Designing an antibody Fv against a Cellulomonas YdhG-like protein

The starting design is an antibody Fv that sits across two helical stretches of its target, a YdhG-like domain-containing protein from Cellulomonas.

Target: MARGDAPASTVEEYLDALPAADAAALRRVRDEILALVPGGDQRISYQVPCVTYRDRPLVSLSRARDHLSLHLQSPPLARALAGTVTDVRWSGATAHFTADAPPSRATLEQVVRGRIAEVDARLDARSAGRG

Starting design: VH: QVQLVQSGAEVKKPGSSVKVSCKASGGTSRIYTVSWVRQAPGQGLEYLGEVNSLVLIANYNKKFKGRVTITADKSTSTAYMELSSLRSEDTAVYYCARSDVKDEQTPDLMEYWGQGTMVTVSS VL: DVVMTQSPLSLPVTLGQPASISCRSSQSLLNEYGYNVLNWFQQRPGQSPRRLIYKASNRDSGVPDRFSGSGSGTDFTLKISRVEAEDVGVYYCMQSLEAESTFGQGTKLEIK

Here is the predicted structure of the unmutated complex.
Amino acid sequence: MARGDAPASTVEEYLDALPAADAAALRRVRDEILALVPGGDQRISYQVPCVTYRDRPLVSLSRARDHLSLHLQSPPLARALAGTVTDVRWSGATAHFTADAPPSRATLEQVVRGRIAEVDARLDARSAGRG
Amino acid sequence: QVQLVQSGAEVKKPGSSVKVSCKASGGTSRIYTVSWVRQAPGQGLEYLGEVNSLVLIANYNKKFKGRVTITADKSTSTAYMELSSLRSEDTAVYYCARSDVKDEQTPDLMEYWGQGTMVTVSS
Amino acid sequence: DVVMTQSPLSLPVTLGQPASISCRSSQSLLNEYGYNVLNWFQQRPGQSPRRLIYKASNRDSGVPDRFSGSGSGTDFTLKISRVEAEDVGVYYCMQSLEAESTFGQGTKLEIK
């Protein structure tokens, strides 16, 4: 969706409004993430594409003026990965990249596996800890 | 409420290593971070590093990189900090501190603190 | 590295009077989610540190409401509305925006 217009209502609507190279890069990253997520889905959340797992936010993707962003939705996980994952630039819980230098498959695997584990632990604890 | 109990005081010679343990009880979260902080006599607090319980990856203050190893054993709810090549200036009280992850979007560090472990390095 | 600078480093206060401690960061602590990744700790004589405030302004459970945190970006303040004898100790700010947390130097609060 163009800046100053109404927010996109679908992931493809969001991506279609971006420069071609950025849209293509974000589609590739989104598709790789979805392939890693059992029963994964996607929606717009907080005006950006969001991959979901067990009906919970897993990660989000966005375009900024001079970079692309993968939002981990988890400051603790980002802190844990930032010392060893170096093919992206870390800013808080967000990994910055460019269309020409997307996160590696190994990086996406670490982010997605960690986030799935966090979502599972949170949901399982709610089921178990109500005694 | 999480209680953290650390291993006892240690007296070490220069050049040796020390490993301090930090055992947690009472925590309900499976996802938590354990941080290590030290305080030399009469001095302020100095961050050493941390470990995340989920991925078991440690991050370190770069000043100590190469000398500090931080680990966690989830089965015993115990974290460890090992400092090698000890020097007299490493004499300090060493604290562990833990936060259970309550919200994936809120960084929540050092909510609970251990009692401290005095490490004295002298010849 | 993010440098945290506290002032004053020594703060004598009369019982019942307010106290104010400043903490300045060498870079903004406001994250992409709109909150400041800044904590305040109290260390009473001979004790372990205790967290008082997280996210710049949220009091931890069990912390008296006479303690408050404020500020955003690079400038933060811890206030005690009416100092009590039990408030004697050293107060530290700490940033955790970067993966490597850093503390301020500490402010020693004393009753004069």

All structures and outcomes here are computed predictions, untested by experiment. Numbering is sequential along each chain and follows no antibody scheme. Binder residues carry VH or VL, and all others are the target's.

On one helix, target R79 forms a salt bridge with VH E50, lies against VH L109 and hydrogen-bonds to CDR-L3. CDR-H1 and CDR-H2 cover A117, E118 and A121 on the other, where the CDR-H3 backbone meets R122. Each candidate is compared with the baseline, the best design so far.

Q: Is the candidate with VH L54V, VH L109Y and VL A99T predicted to bind less well than the starting design?

A: No, it is predicted to bind better, and becomes the baseline. In CDR-H2, the shorter VH V54 keeps target E118 and trades A117 for G114. VH Y109 in CDR-H3 still lies against R79, while VL T99 in CDR-L3 loses its backbone hydrogen bond to that arginine. Salt bridges appear from VH R30 to D124 and from VH D103 to R122. An aromatic ring may suit arginine's flat, charged end, but no single swap can take the credit.

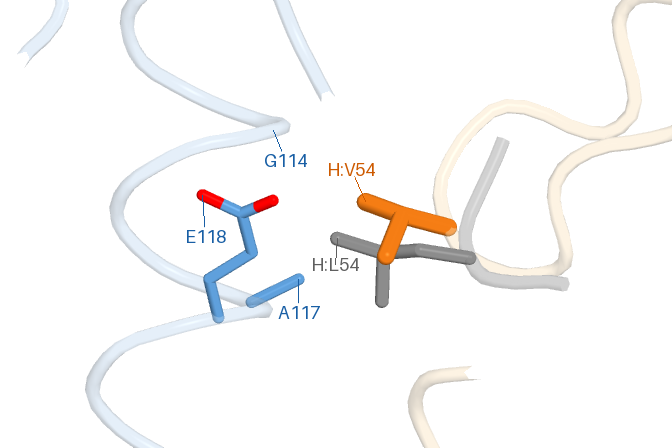
VH L54V, with the old side chain gray, the new one orange, and target G114, A117 and E118 blue. Dashes in these pictures mark polar contacts in a single prediction; the text goes by what most predictions agree on, which may be fewer bonds.

Q: Would VH I31F make predicted binding worse or better?

A: Better, and the swap is kept. In CDR-H1, isoleucine touches target E118 and A121, whereas phenylalanine touches P76, E118 and R122. The larger ring probably helps by reaching both helices.

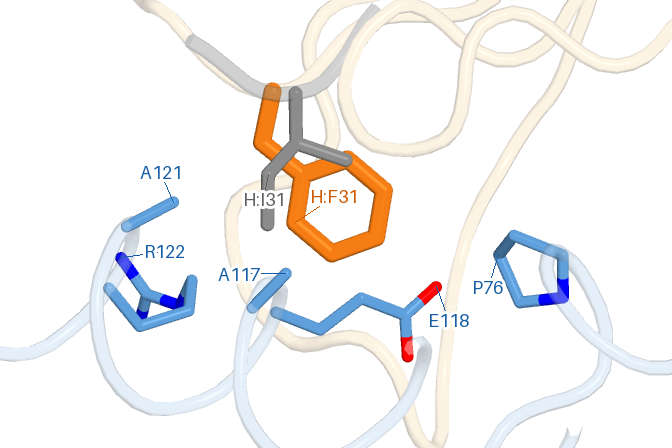
VH I31F beside target P76, E118, A121 and R122.

Q: VH V54F is expected to impair recognition of the target. True?

A: True, predicted recognition is greatly impaired. Valine rests against target A117 and E118, but with phenylalanine no reliable binding arrangement emerges. There are no new contacts to interpret, though the ring may be too bulky so close to the helix.

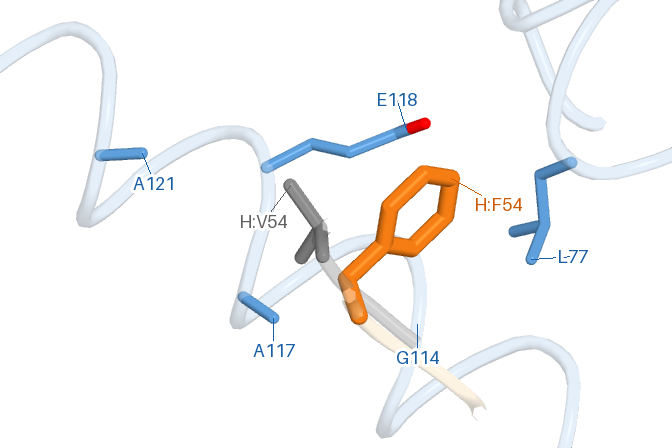
VH V54F beside target L77, G114, A117, E118 and A121.

Q: What would you anticipate for binding with VH I57V, VL Y33R and VL E98D?

A: A predicted decline. In CDR-L1, VL Y33 lies against target Q73 and P75; arginine hydrogen-bonds to Q73 and reaches Y46 but leaves P75. VH V57 in CDR-H2 still touches A80, and VL D98 in CDR-L3 keeps the backbone bond to R79. Losing the ring against proline is a plausible cost, though it is not isolated.

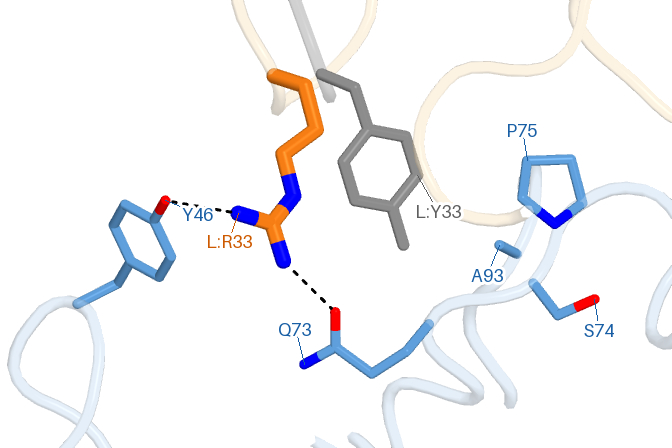
VL Y33R beside target Y46, Q73 and P75.

Q: Does the candidate with VH V54M and VL S96T bind less well than the baseline, as modelled?

A: Yes, it is predicted to bind far less well. VH M54 adds target A121 to valine's contacts, and VL T96 in CDR-L3 preserves the backbone bond to R79. However, VH F31 loses R122, VH V101 loses P76 and VH N59 no longer rests on R79. The longer methionine may displace neighbouring loops, although either swap could be responsible.

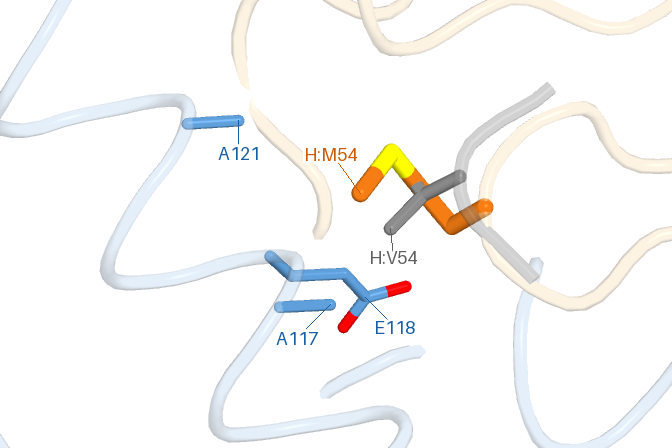
VH V54M beside target A117, E118 and A121.

Q: Hypothetically, would VH K102G, VL S96L and VL T99R make binding worse or better?

A: Worse, by prediction. Glycine in CDR-H3 loses the backbone hydrogen bond from VH K102 to target R122, perhaps because it loosens the loop. VL L96 keeps its backbone bond to R79, and VL R99 touches G83 as well as A82. Both VH F31 and VH V101 come away from P76, which may also matter.

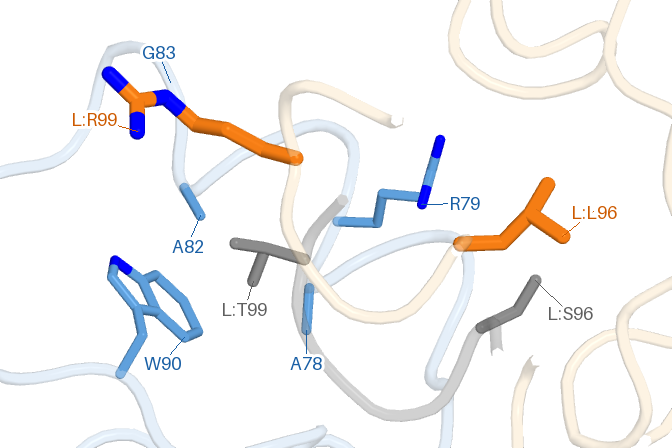
VL T99R and VL S96L beside target R79, A82 and G83.

Q: VH A58V with VH E104D is expected to impair recognition. True?

A: True, predicted recognition falls sharply. In CDR-H2, VH A58 only grazes target A80, and valine makes no lasting contact. In CDR-H3, the shorter VH D104 keeps the salt bridges to R115 and R122, loses S74 and escapes the like charge of E118. These modest changes do not explain so large a drop.

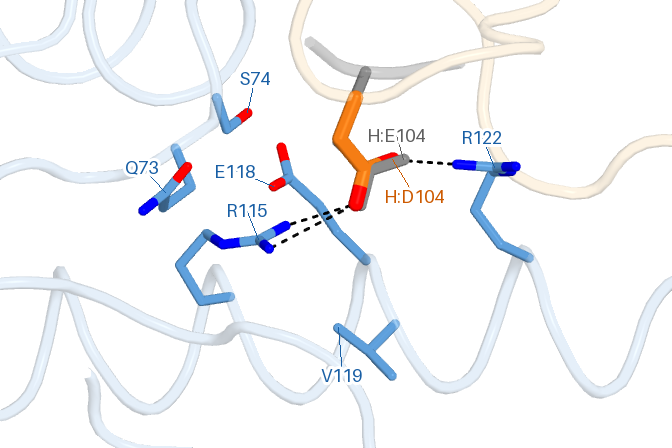
VH E104D beside target S74, R115, E118 and R122.

Q: If you tried VH N52Y and VL T99A, what outcome would you anticipate?

A: An improvement in predicted binding, and both swaps enter the baseline. In CDR-H2, VH Y52 keeps asparagine's hydrogen bond to target E118 and adds packing against P76, L77 and E118. Tyrosine seems suited to this mixed surface, offering a ring for the nonpolar residues and a hydroxyl for the acid. Restoring VL A99 recovers the backbone bond to R79, so either swap may contribute. VH F31 meanwhile shifts from P76 and E118 to A121 and A125.

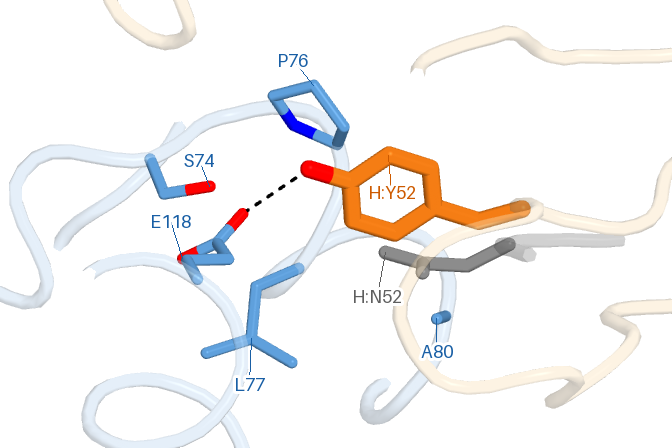
VH N52Y beside target P76, L77 and E118.

Q: Is the VH F31L candidate predicted to bind less well than the baseline?

A: Yes, less well. Leucine keeps target A121 and R122 but touches E118 instead of A125. VH R30 also leaves A125, while gaining a salt bridge to D124, and VH V101 loses P76. The broad ring appears to cover this helix better than a branched side chain.

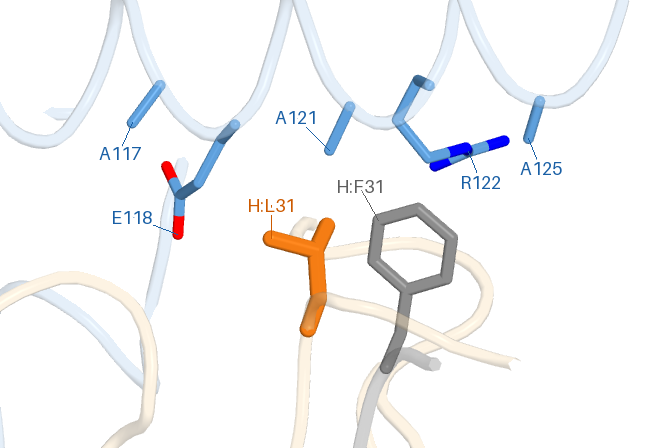
VH F31L beside target E118, A121, R122 and A125.

Q: Would VH K102W, VL S96Y and VL S101Y make computed binding worse or better?

A: Much worse. VH W102 and VL Y96 keep their backbone bonds to target R122 and R79, respectively. VL Y101 in CDR-L3 still hydrogen-bonds to R79 and now presses against it too, but the salt bridge from VH E50 disappears. The added rings may crowd the arginine away from its charge partner.

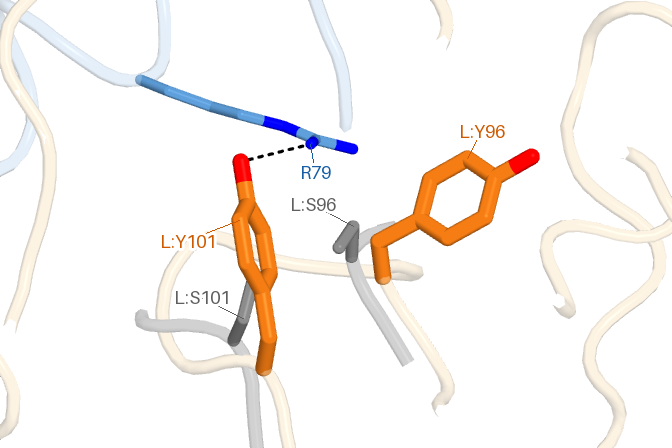
VL S101Y and VL S96Y beside target R79.

Q: Together, VH V55T, VH N59Y and VL Y33S are expected to impair recognition. True?

A: True, predicted recognition suffers. In CDR-H2, polar VH T55 only brushes target L77, where valine sits snugly. VH Y59 exchanges a hydrogen bond to the R79 backbone for contact with A82 and G83. VL S33 loses P75, and VH P107 loses P75 and P76. Poorer cover of this nonpolar patch is a likely cause.

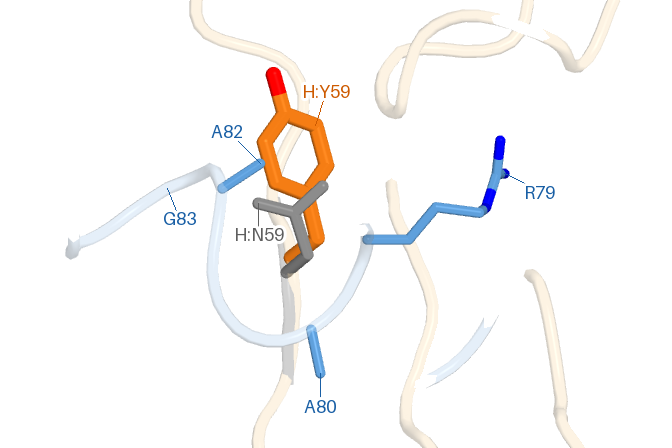
VH N59Y beside target R79, A80, A82 and G83.

Q: What would you expect VH Q105Y to do to binding?

A: Predicted binding declines. This CDR-H3 glutamine only skims target Q73 and P75. Tyrosine settles against Q73, while VH F31 loses A125. Extra bulk on a polar loop residue seems to buy little, though the contacts offer no firm explanation.

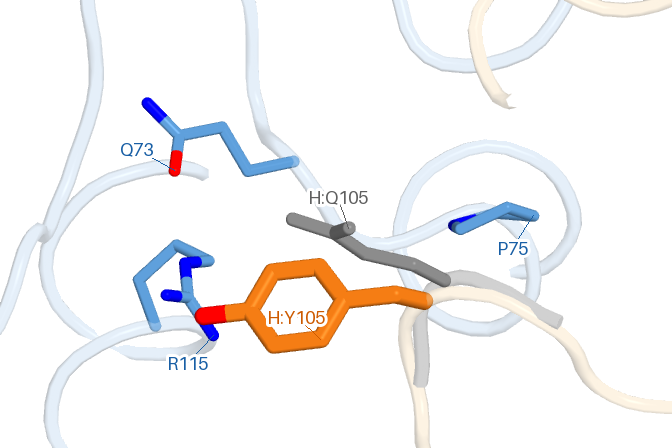
VH Q105Y beside target Q73, P75 and R115.

Q: Is the candidate with VH V54A and VH I57F predicted to bind less well than the baseline?

A: Yes, far less well. VH A54 hardly reaches target A117 and E118, while VH F57 extends beyond A80 to L81 and Q110. VH F31 slides from R122 and A125 to A117 and E118. Alanine may leave a gap, or the new ring may shift the binder.

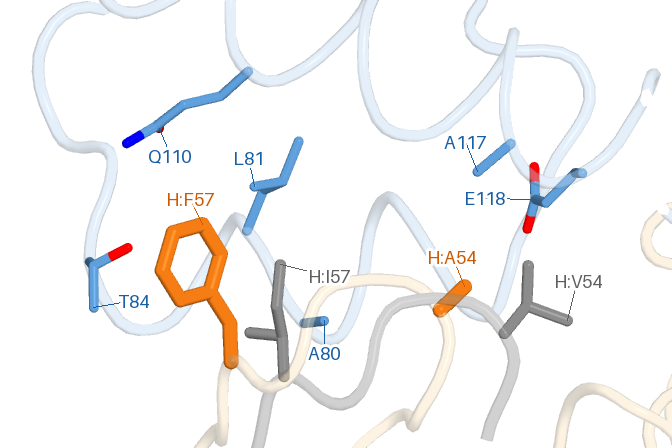
VH I57F and VH V54A beside target A80, L81, Q110, A117 and E118.

Q: Hypothetically, would VH Q105I and VL E98D make binding worse or better?

A: Worse, as modelled. VH I105 makes closer contact with target Q73, and VL D98 keeps its bond to R79 while adding one to the G92 backbone. However, VL A99 loses its backbone bond to R79 and VH F31 leaves A125. These losses may outweigh the gains on the target's loops.

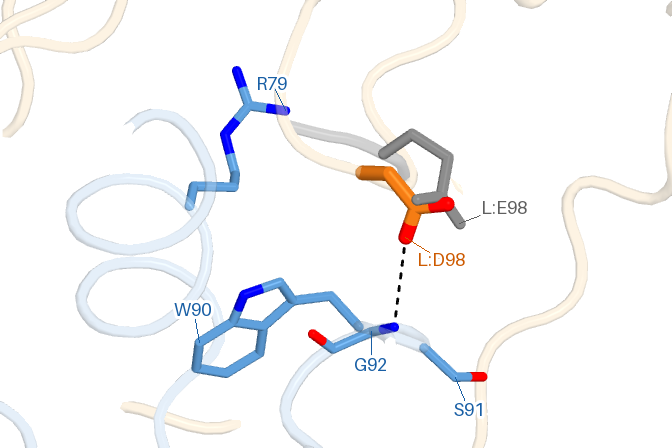
VL E98D beside target R79, W90, S91 and G92.

The best design overall is the baseline established by VH N52Y and VL T99A. It carries VH I31F, VH N52Y, VH L54V and VH L109Y, with VL back at its starting sequence. It is predicted to bind far better than the start, with a confidently modelled interface.

Final design: VH: QVQLVQSGAEVKKPGSSVKVSCKASGGTSRFYTVSWVRQAPGQGLEYLGEVYSVVLIANYNKKFKGRVTITADKSTSTAYMELSSLRSEDTAVYYCARSDVKDEQTPDYMEYWGQGTMVTVSS VL: DVVMTQSPLSLPVTLGQPASISCRSSQSLLNEYGYNVLNWFQQRPGQSPRRLIYKASNRDSGVPDRFSGSGSGTDFTLKISRVEAEDVGVYYCMQSLEAESTFGQGTKLEIK

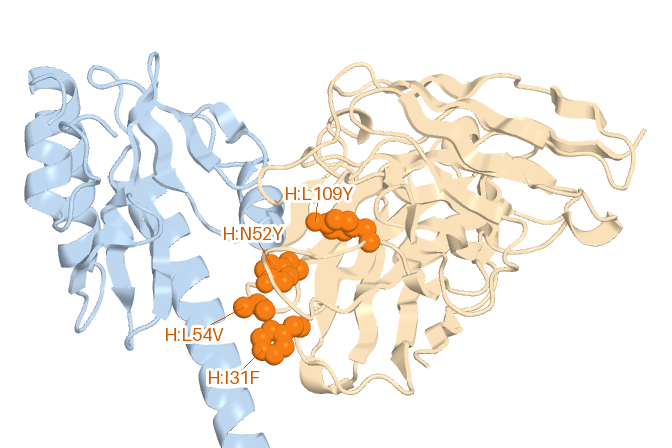
The whole final complex, with the target pale blue, the binder pale orange and side chains that differ from the start as orange spheres.

The predictions favor surrounding target R79 with an acid at VH E50, a ring at VH Y109, and hydrogen bonds from VH N59, VL S101 and the CDR-L3 backbone. They favor aromatics at VH F31, along target A121 to A125, and at VH Y52, between the helices, although only VH F31 is supported by single swaps. Compact valine suits VH position 54. VH V55, VH V101, VH P107 and VL Y33 cover the nonpolar patch from P75 to L77, while VH E104 and the CDR-H3 backbone hold R122.

The predictions disfavor phenylalanine at VH 54, leucine at VH 31 and tyrosine at VH 105. Less directly, combined swaps argue against methionine or alanine at VH 54, glycine at VH 102, removing the VL Y33 ring and crowding R79 with bulky CDR-L3 side chains.